Antibody design against a CENP-V/GFA domain-containing protein

This site on a CENP-V/GFA domain-containing protein from Pseudomonadota poses a problem of mixed chemistry. A loop glutamate and a nearby arginine lie beside a nonpolar patch of tryptophan, leucine and proline, so an antibody Fv meets both charges and a greasy surface within one footprint. All structures and outcomes here come from computation, and none has been measured experimentally.

Target sequence: MKGHCLCGGIEVSAGDHKEVGLCHCSTCRRWSGGPLFAVHCGKEVRFHGLTPVAYRSSEWAERGFCPTCGTHLFYHLLPTDEYIVPAGLFQSESFQLASQIFIDEKPDFYELKNETPTLTGQQVFEQFAPKP

Starting Fv: VH: QVQLTESGPGLVAPSQSLSITCTVSGFSLTSPSVHWVRQPPGKGLEWLVVIWDDGDTYYNSALKSRLSISKDNSKSQVFLKMNSLQTDDTAMYYCARRSDMDYWGQGTTLTVSS VL: DIELTQSPATLSVTPGDSVSLSCRASQSVGGWLHWYQQKSHESPRLLIKYASLLESGIPSRFSGSGSGTDFTLSINSVETEDFGMYFCQQSGGGIHTFGGGTKLEIK

This is the structural model for those sequences.
């Protein structure tokens, strides 16, 4: 799969994926202007052209964007060295919404018709961090 | 520029209390955790306590009855208190930011001696 | 509490040698393990974060590997400025711990 930022200065390439996850956490909503529709690209991601700016958004993650146009490019999960990329960067017609996380942080003003598995924030931390 | 600076009493008598302050600059305490770590002379590092951005705290199990941590976000200060000091509490005391402690203070020496 | 065991306690090497330092956790810490260097009379310095990620400004001769319970810090072609103490630290539990350290010294 290939995608690019709005200005074209950064191209992203990743392995082929069909599943899109949705994150409702407050940080993703502030970063994206809404819940983040994202593809879990793992380690198989390359950025070409300009160097993304990385902002340390939490102790376990960085969020990257284009220095020229501000297009949001990635969430980098540091303990696993894995990249979660906004689905909108890719022009795939085969994407399926497969899951929702931080469902306990979803605001009331929107609902999805899709029926998917959901995880609370605590359940996400139990899968990705051995924090008590 | 990110900086942490410890300040404390230097010399304290046994059974007294320690109060040391970590003053930070170049970042806000509303974002990262801050940790206290100590090192006795010629020995290794011992983690003491963390205060998270939201105020949650976790303490070294062996020391938790004698330790407390607090912060004042508006003053950019983190405070460590340790009660019932003994001679084996003699150490260099550091503050550091984040769980992957990317910045450390230069440390402040505490000597517990009669 | 999660105990971290570092081995060996001391490595005596000649500049130019390549070395590996071990850190073993008493239970899984996933990828929540960090490596530090400490030279005499200095504060510790972060080298490797999250088991394998090189901290900005650290020379590429340093690398980290491992996950779960067994972790390795490798130094390819030791330089004279690399001598000192090396500590691992876990942040996988709410209570963090350091290993006992490995001293890297000139032979």
């Amino acid at each position: 799969m290939k995608g690019h930022c709005l200005c074209g200065g950064i191209e992203v390439s990743a392995g082929d994926h069909k599943e899109v996850g949705l994150c409702h956490c407050s940080t993703c909503r502030r970063w994206s202007g809404g819940p983040l529709f994202a593809v879990h690209c793992g380690k198989e991601v390359r950025f070409h052209g300009l160097t993304p700016v990385a902002y340390r958004s939490s102790e376990w993650a960085e969020r990257g964007f284009c220095p020229t146009c501000g297009t949001h490019l990635f969430y980098h999960l540091l303990p696993t060295d894995e990249y979660i990329v906004p689905a909108g960067l890719f022009q795939s017609e085969s994407f399926q919404l497969a899951s929702q996380i931080f469902i306990d942080e979803k605001p009331d003003f929107y609902e999805l018709k899709n029926e998917t598995p959901t995880l609370t924030g605590q359940q996400v931390f139990e899968q990705f961090a051995p924090k008590p | 520029q990110v900086q942490l600076t410890e300040s404390g009493p230097g010399l304290v008598a046994p059974s007294q209390s320690l109060s040391i302050t970590c003053t930070v600059s170049g970042f806000s305490l509303t974002s990262p955790s801050v940790h206290w770590v100590r090192q006795p002379p010629g020995k290794g590092l011992e983690w003491l306590v963390v205060i998270w951005d939201d105020g949650d705290t976790y303490y070294n199990s062996a020391l938790k009855s004698r330790l407390s941590i607090s912060k004042d976000n508006s003053k950019s200060q983190v405070f460590l208190k340790m009660n019932s000091l003994q001679t084996d509490d003699t150490a260099m005391y550091y503050c550091a930011r984040r769980s992957d402690m990317d910045y450390w203070g230069q440390g402040t020496t505490l000597t517990v001696s009669s | 509490d999660i105990e971290l065991t570092q081995s060996p306690a001391t490595l005596s090497v000649t500049p130019g040698d390549s070395v590996s330092l071990s850190c073993r956790a008493s239970q899984s810490v996933g990828g929540w393990l960090h490596w530090y260097q400490q030279k005499s009379h200095e504060s510790p310095r972060l080298l490797i974060k999250y088991a394998s990620l090189l901290e900005s400004g650290i020379p590429s001769r340093f690398s980290g590997s491992g996950s779960g319970t067994d972790f390795t810090l490798s130094i390819n072609s030791v330089e004279t400025e690399d001598f000192g103490m090396y500590f691992c630290q876990q942040s996988g539990g709410g209570i963090h711990t350091f290993g006992g350290g490995t001293k890297l010294e000139i032979k």

Numbering runs sequentially along each chain, with no antibody scheme. In the starting model, heavy-chain Ser33 and Ser99 hydrogen-bond to target Glu59, and heavy-chain Asp100 forms a salt bridge with target Arg56. Light-chain Trp32, Tyr50 and Leu53 cover target Trp60, Leu78 and Pro79. Each candidate carries one new mutation and is compared with the working design, the best one so far.

1. Heavy-chain p.Ser31Leu replaces a CDR-H1 serine that has no lasting contact with the target. The candidate ranks lower and is dropped. It cannot be placed reliably on the target, and the contacts offer no explanation.

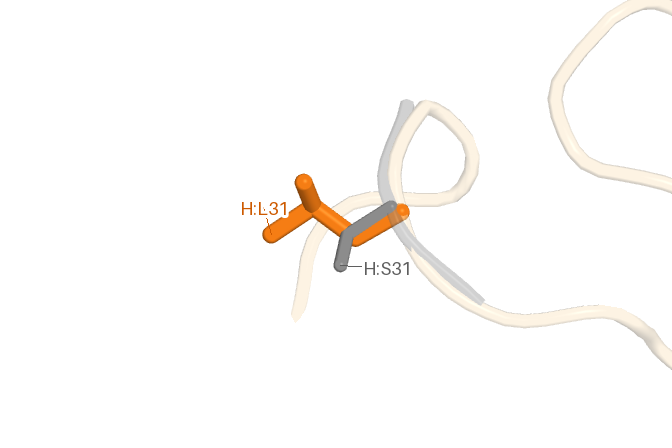
Heavy-chain p.Ser31Leu, with the old side chain gray and the new one orange; target residues, blue in close-ups, are too distant to appear here. Each close-up shows one of several predicted models, with close polar atoms joined by dashes; some don't hold up in repeat predictions, and the text doesn't count them.

2. Light-chain p.Gly31Ser adds a side chain in CDR-L1, where glycine grazes target Pro79. The modelled interaction gets much weaker, so glycine stays. No dependable binding geometry emerges; the loop may need glycine's small size or backbone freedom.

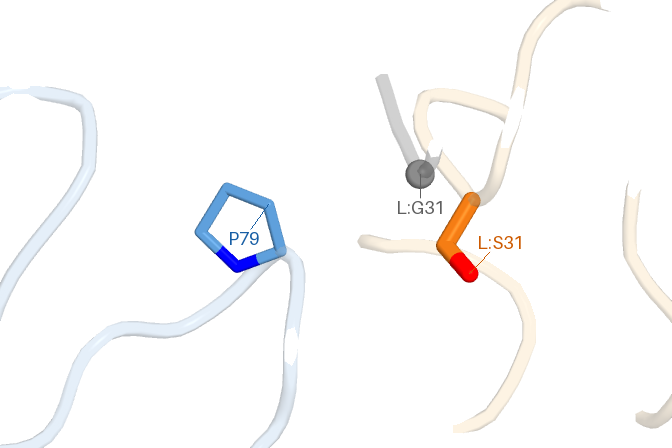
Light-chain p.Gly31Ser beside target Pro79.

3. Heavy-chain p.Ser99Gly alters a CDR-H3 serine that hydrogen-bonds to target Glu59 through both backbone and side chain. The mutation is predicted to boost binding and enters the working design. Only the backbone bond remains, which suggests that an easier fit around the glutamate is worth more than the hydroxyl.

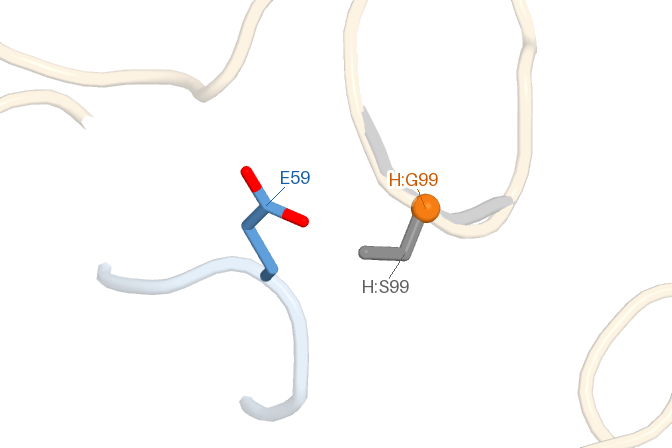
Heavy-chain p.Ser99Gly with target Glu59.

4. Light-chain p.Val29Ser changes a CDR-L1 valine that makes no persistent target contact. The candidate ranks far lower, and valine is retained. Its placement on the target is uncertain, possibly because valine supports the loop from within, as nonpolar residues here often do.

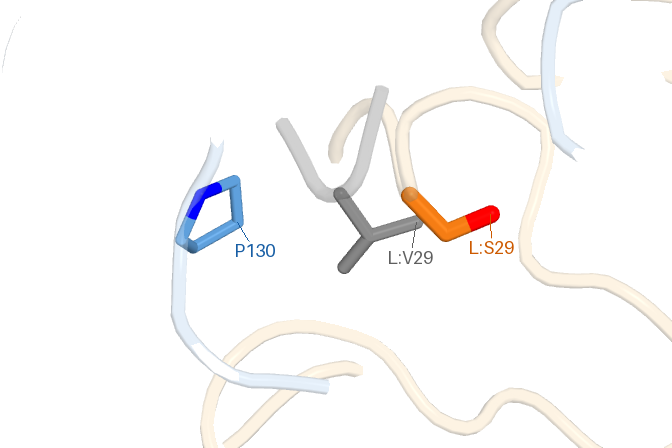
Light-chain p.Val29Ser, shown with target Pro130.

5. Light-chain p.Gly92Ala adds a methyl group in CDR-L3, where glycine lightly brushes target Pro130. The ranking is essentially unchanged, and the working design stands. Alanine only skims target Ala129 and Pro130, probably burying too little surface to matter.

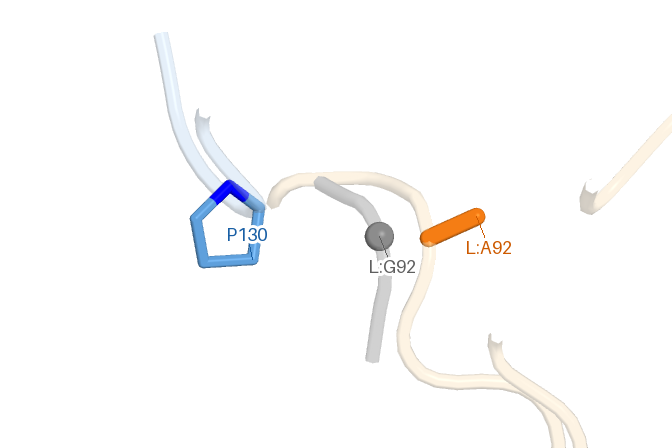
Light-chain p.Gly92Ala near target Pro130.

6. Light-chain p.Tyr50Met replaces a CDR-L2 tyrosine that lies against target Leu78 and Pro79 and hydrogen-bonds to the backbone of target Glu59. This is predicted to diminish binding sharply and is not kept. The variant has no trustworthy placement. Flexible methionine likely substitutes poorly for a flat ring and its hydroxyl, though the two losses are not separated here.

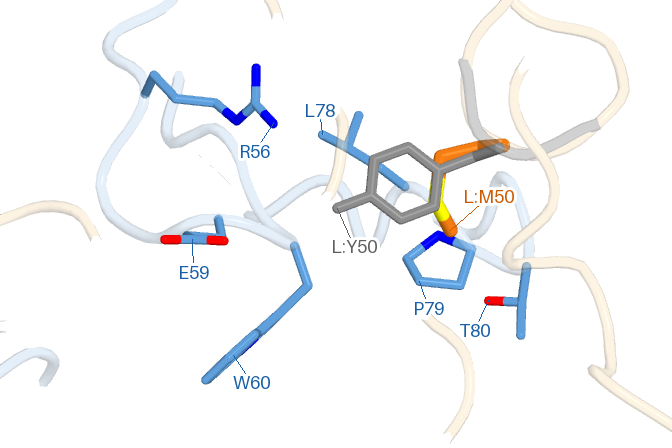
Light-chain p.Tyr50Met overlaid on the earlier design's pose, with target residues including Glu59, Leu78 and Pro79.

7. Light-chain p.Leu53Asn puts an amide in CDR-L2, where leucine rests against target Leu78 and Asp81. The candidate ranks far lower and is set aside. Its contacts cannot be assigned with confidence, but polar asparagine is plausibly a poor partner for the target leucine.

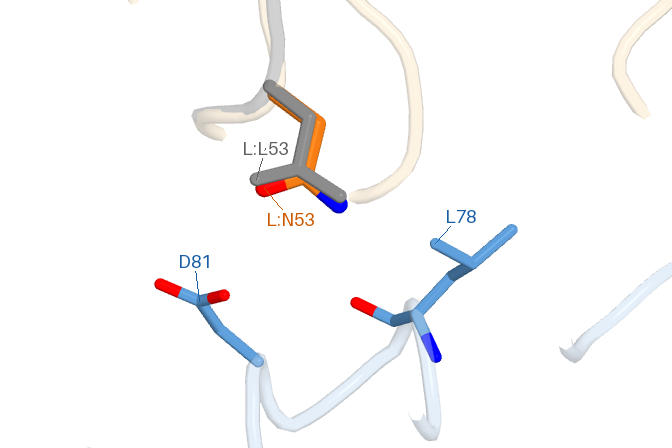
Light-chain p.Leu53Asn overlaid on the earlier design's pose, with target Leu78 and Asp81.

8. Light-chain p.Gly93Glu introduces an acid at a CDR-L3 glycine in marginal contact with target Pro130. The modelled interaction gets far weaker, and glycine remains. The complex is poorly defined, so added bulk, added charge and lost flexibility are all possible causes.

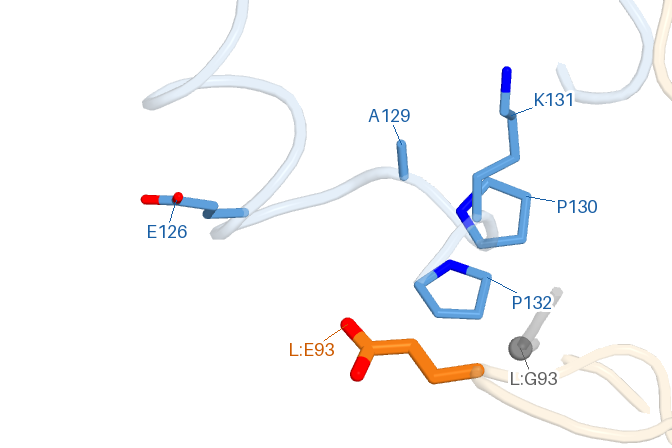
Light-chain p.Gly93Glu with target Glu126 and Ala129 through Pro132.

9. Heavy-chain p.Gly99Ala adds a methyl group to the CDR-H3 glycine whose backbone hydrogen-bonds to target Glu59. The candidate ranks much lower, leaving Gly99 in place. The backbone bond survives, so the contacts alone do not explain the drop. A side chain here may crowd or strain the loop, a cost that serine could partly repay through its hydroxyl and alanine cannot.

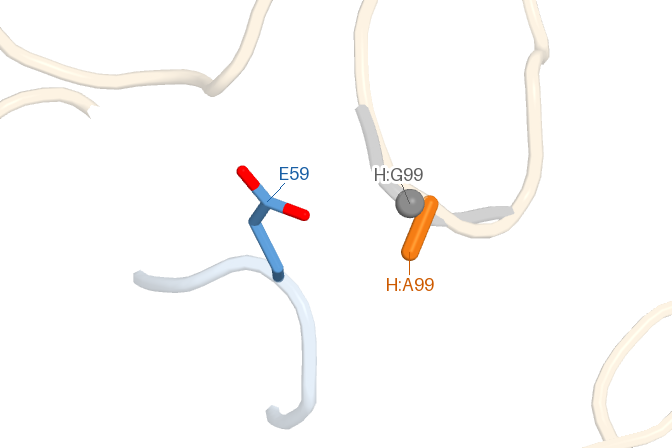
Heavy-chain p.Gly99Ala beside target Glu59.

10. Heavy-chain p.Pro32Tyr exchanges a CDR-H1 proline that just reaches target Glu59. Predicted binding diminishes greatly, and proline is kept. The model settles on no reliable arrangement; losing proline's rigidity or adding a large ring may disturb neighboring heavy-chain Ser33.

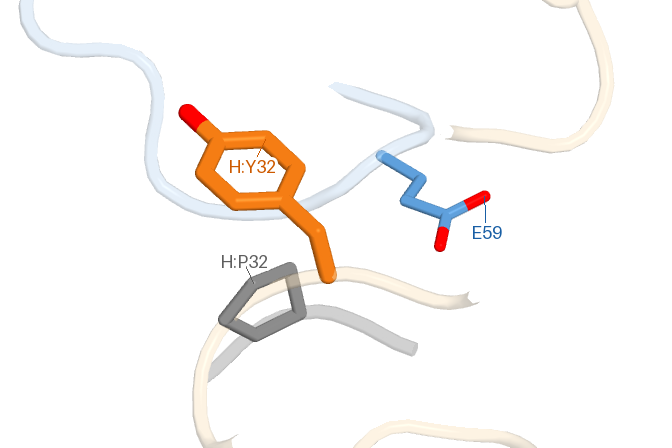
Heavy-chain p.Pro32Tyr with target Glu59.

11. Light-chain p.Gly92Thr places a branched, polar residue at the CDR-L3 glycine that grazes target Pro130. It ranks about level with the working design and is not adopted. Threonine makes no sustained target contact. Together with the alanine result, this suggests a peripheral position that tolerates small side chains.

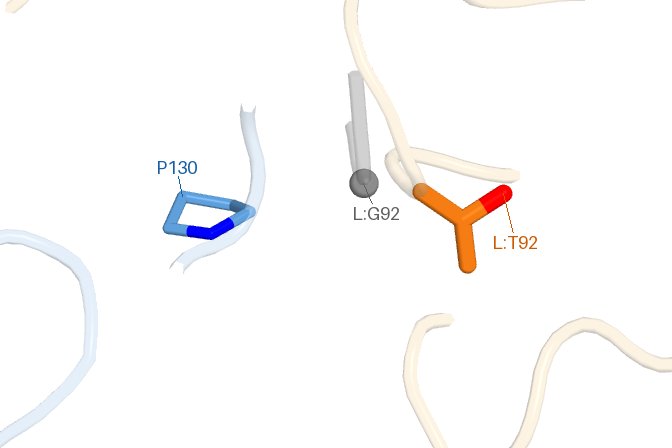
Light-chain p.Gly92Thr near target Pro130.

12. Heavy-chain p.Arg98Leu replaces a CDR-H3 arginine that presses against target Arg56 and Glu59, bringing its positive charge close to that of Arg56. The modelled interaction gets stronger, and this candidate becomes the working design. Leucine touches the same residues, so the likely gain is packing without charge repulsion. Elsewhere, light-chain Lys49 gains contact with target Leu78, light-chain Glu55 comes near the like-charged target Glu62, and light-chain Tyr50 loses its hydrogen bond to the target Glu59 backbone.

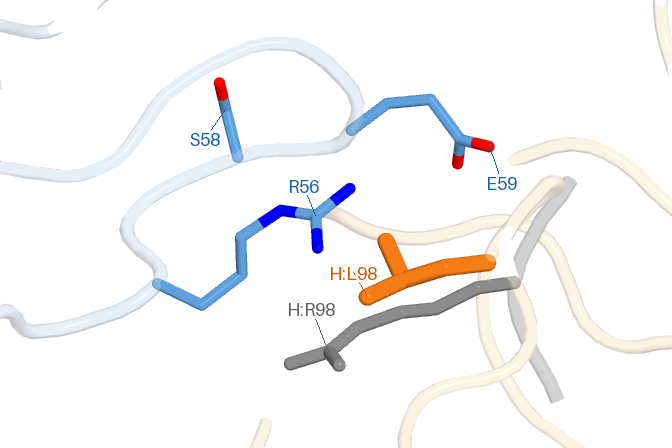
Heavy-chain p.Arg98Leu with target Arg56, Ser58 and Glu59.

13. Light-chain p.Leu53Val shortens the CDR-L2 leucine, which now sits against target Leu78. The candidate ranks far lower and is discarded. Valine meets target His76 instead, and heavy-chain Asp56 gains a salt bridge with target Lys131. Neither appears to compensate for losing the nonpolar contact with Leu78.

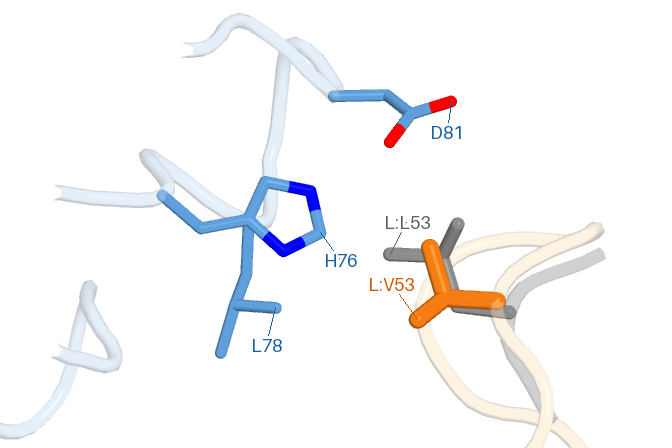
Light-chain p.Leu53Val with target His76, Leu78 and Asp81.

14. Light-chain p.Leu53Ile swaps the same leucine, in contact with target Leu78, for its isomer. Predicted binding holds about steady, and leucine stays. Isoleucine reaches target His76, Leu78 and Asp81. Since it branches like valine, nonpolar reach to Leu78 seems to matter more than branching, and the extra contacts bring no evident benefit.

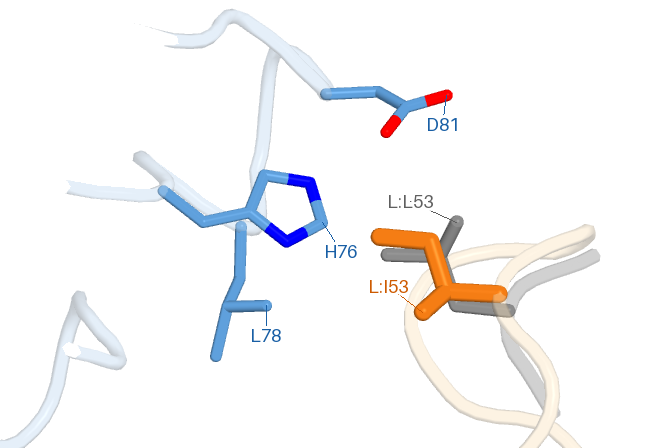
Light-chain p.Leu53Ile with target His76, Leu78 and Asp81.

15. Heavy-chain p.Ser33Gly trims a CDR-H1 serine whose backbone and hydroxyl both hydrogen-bond to target Glu59. The modelled interaction gets much weaker, so serine is retained. The variant's position on the target is unresolved. This hydroxyl probably helps anchor the glutamate, although glycine could also loosen the loop.

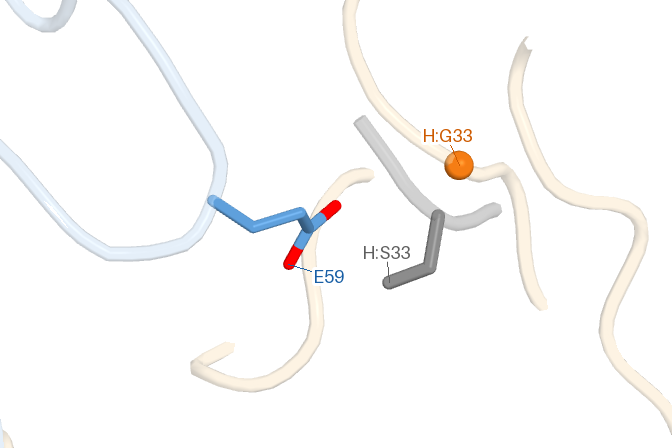
Heavy-chain p.Ser33Gly beside target Glu59.

16. Heavy-chain p.Trp52Leu replaces a CDR-H2 tryptophan that spans target Glu59, Trp60 and Lys131. The mutation is predicted to diminish binding and is not carried forward. Leucine contacts only target Pro132, apparently lacking the breadth to cover the same surface.

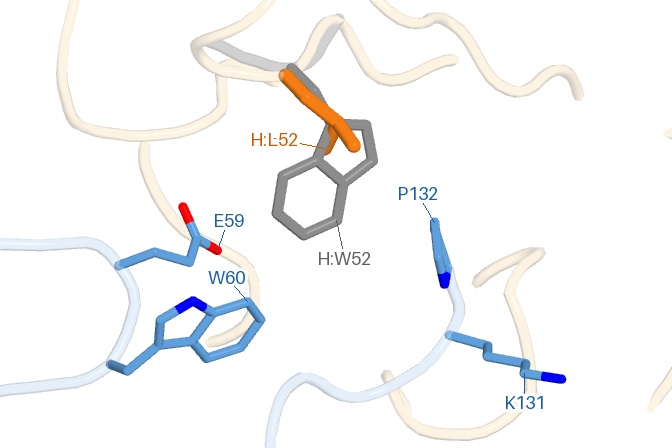
Heavy-chain p.Trp52Leu with target Glu59, Trp60, Lys131 and Pro132.

17. Heavy-chain p.Trp52Gln substitutes a polar side chain for that ring against target Glu59, Trp60 and Lys131. The candidate ranks lower, and tryptophan stays. Glutamine finds no stable target contact, while light-chain Trp32 picks up target Pro132 and light-chain Lys49 loses target Leu78. Both replacements point to the value of a broad aromatic face here.

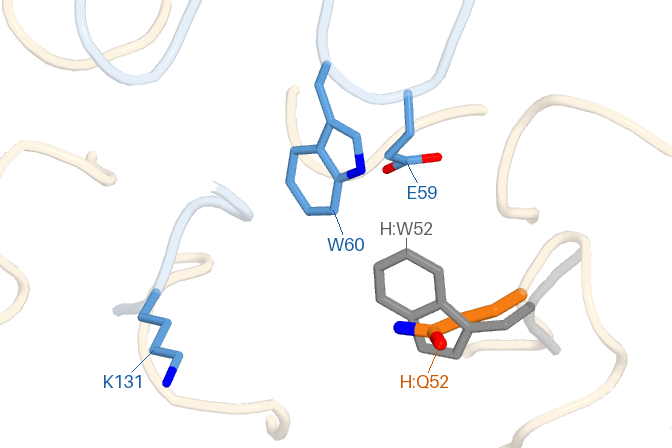
Heavy-chain p.Trp52Gln with target Glu59, Trp60 and Lys131.

The best design overall is heavy-chain p.Arg98Leu + p.Ser99Gly, with the light chain unchanged. It ranks far higher than the start, and its interface is predicted with confidence.

Final Fv: VH: QVQLTESGPGLVAPSQSLSITCTVSGFSLTSPSVHWVRQPPGKGLEWLVVIWDDGDTYYNSALKSRLSISKDNSKSQVFLKMNSLQTDDTAMYYCARLGDMDYWGQGTTLTVSS VL: DIELTQSPATLSVTPGDSVSLSCRASQSVGGWLHWYQQKSHESPRLLIKYASLLESGIPSRFSGSGSGTDFTLSINSVETEDFGMYFCQQSGGGIHTFGGGTKLEIK

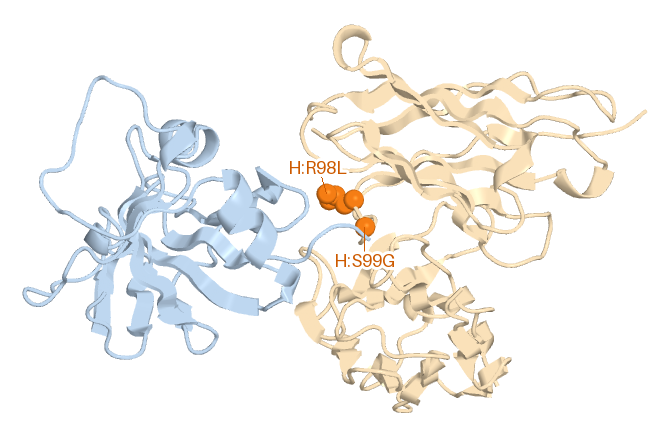
The whole final complex, with the target pale blue, the binder pale orange and the side chains that differ from the start as orange spheres.

The predictions favor a binder that surrounds target Glu59 with a serine hydroxyl at heavy-chain 33, a glycine backbone at heavy-chain 99 and a tryptophan ring at heavy-chain 52. Beside target Arg56, they prefer neutral leucine to arginine at heavy-chain 98. The final model also has salt bridges from heavy-chain Asp100 to target Arg56, heavy-chain Asp54 to target Lys131 and light-chain Lys49 to target Glu62, though no candidate tests them directly.

Over target Leu78 and Pro79, the models favor tyrosine at light-chain 50, with leucine or isoleucine at light-chain 53 to reach Leu78. Light-chain Trp32, never mutated, covers target Trp60 and Pro79.

The predictions argue against a shorter or polar residue at light-chain 53, against replacing the rings of heavy-chain Trp52 and light-chain Tyr50, and against a side chain at heavy-chain 99. They also caution against treating residues with little target contact as free to change. Light-chain 92 accepts alanine or threonine, but the mutations tried at light-chain Val29, Gly31 and Gly93 and at heavy-chain Ser31 and Pro32 all weaken the modelled interaction.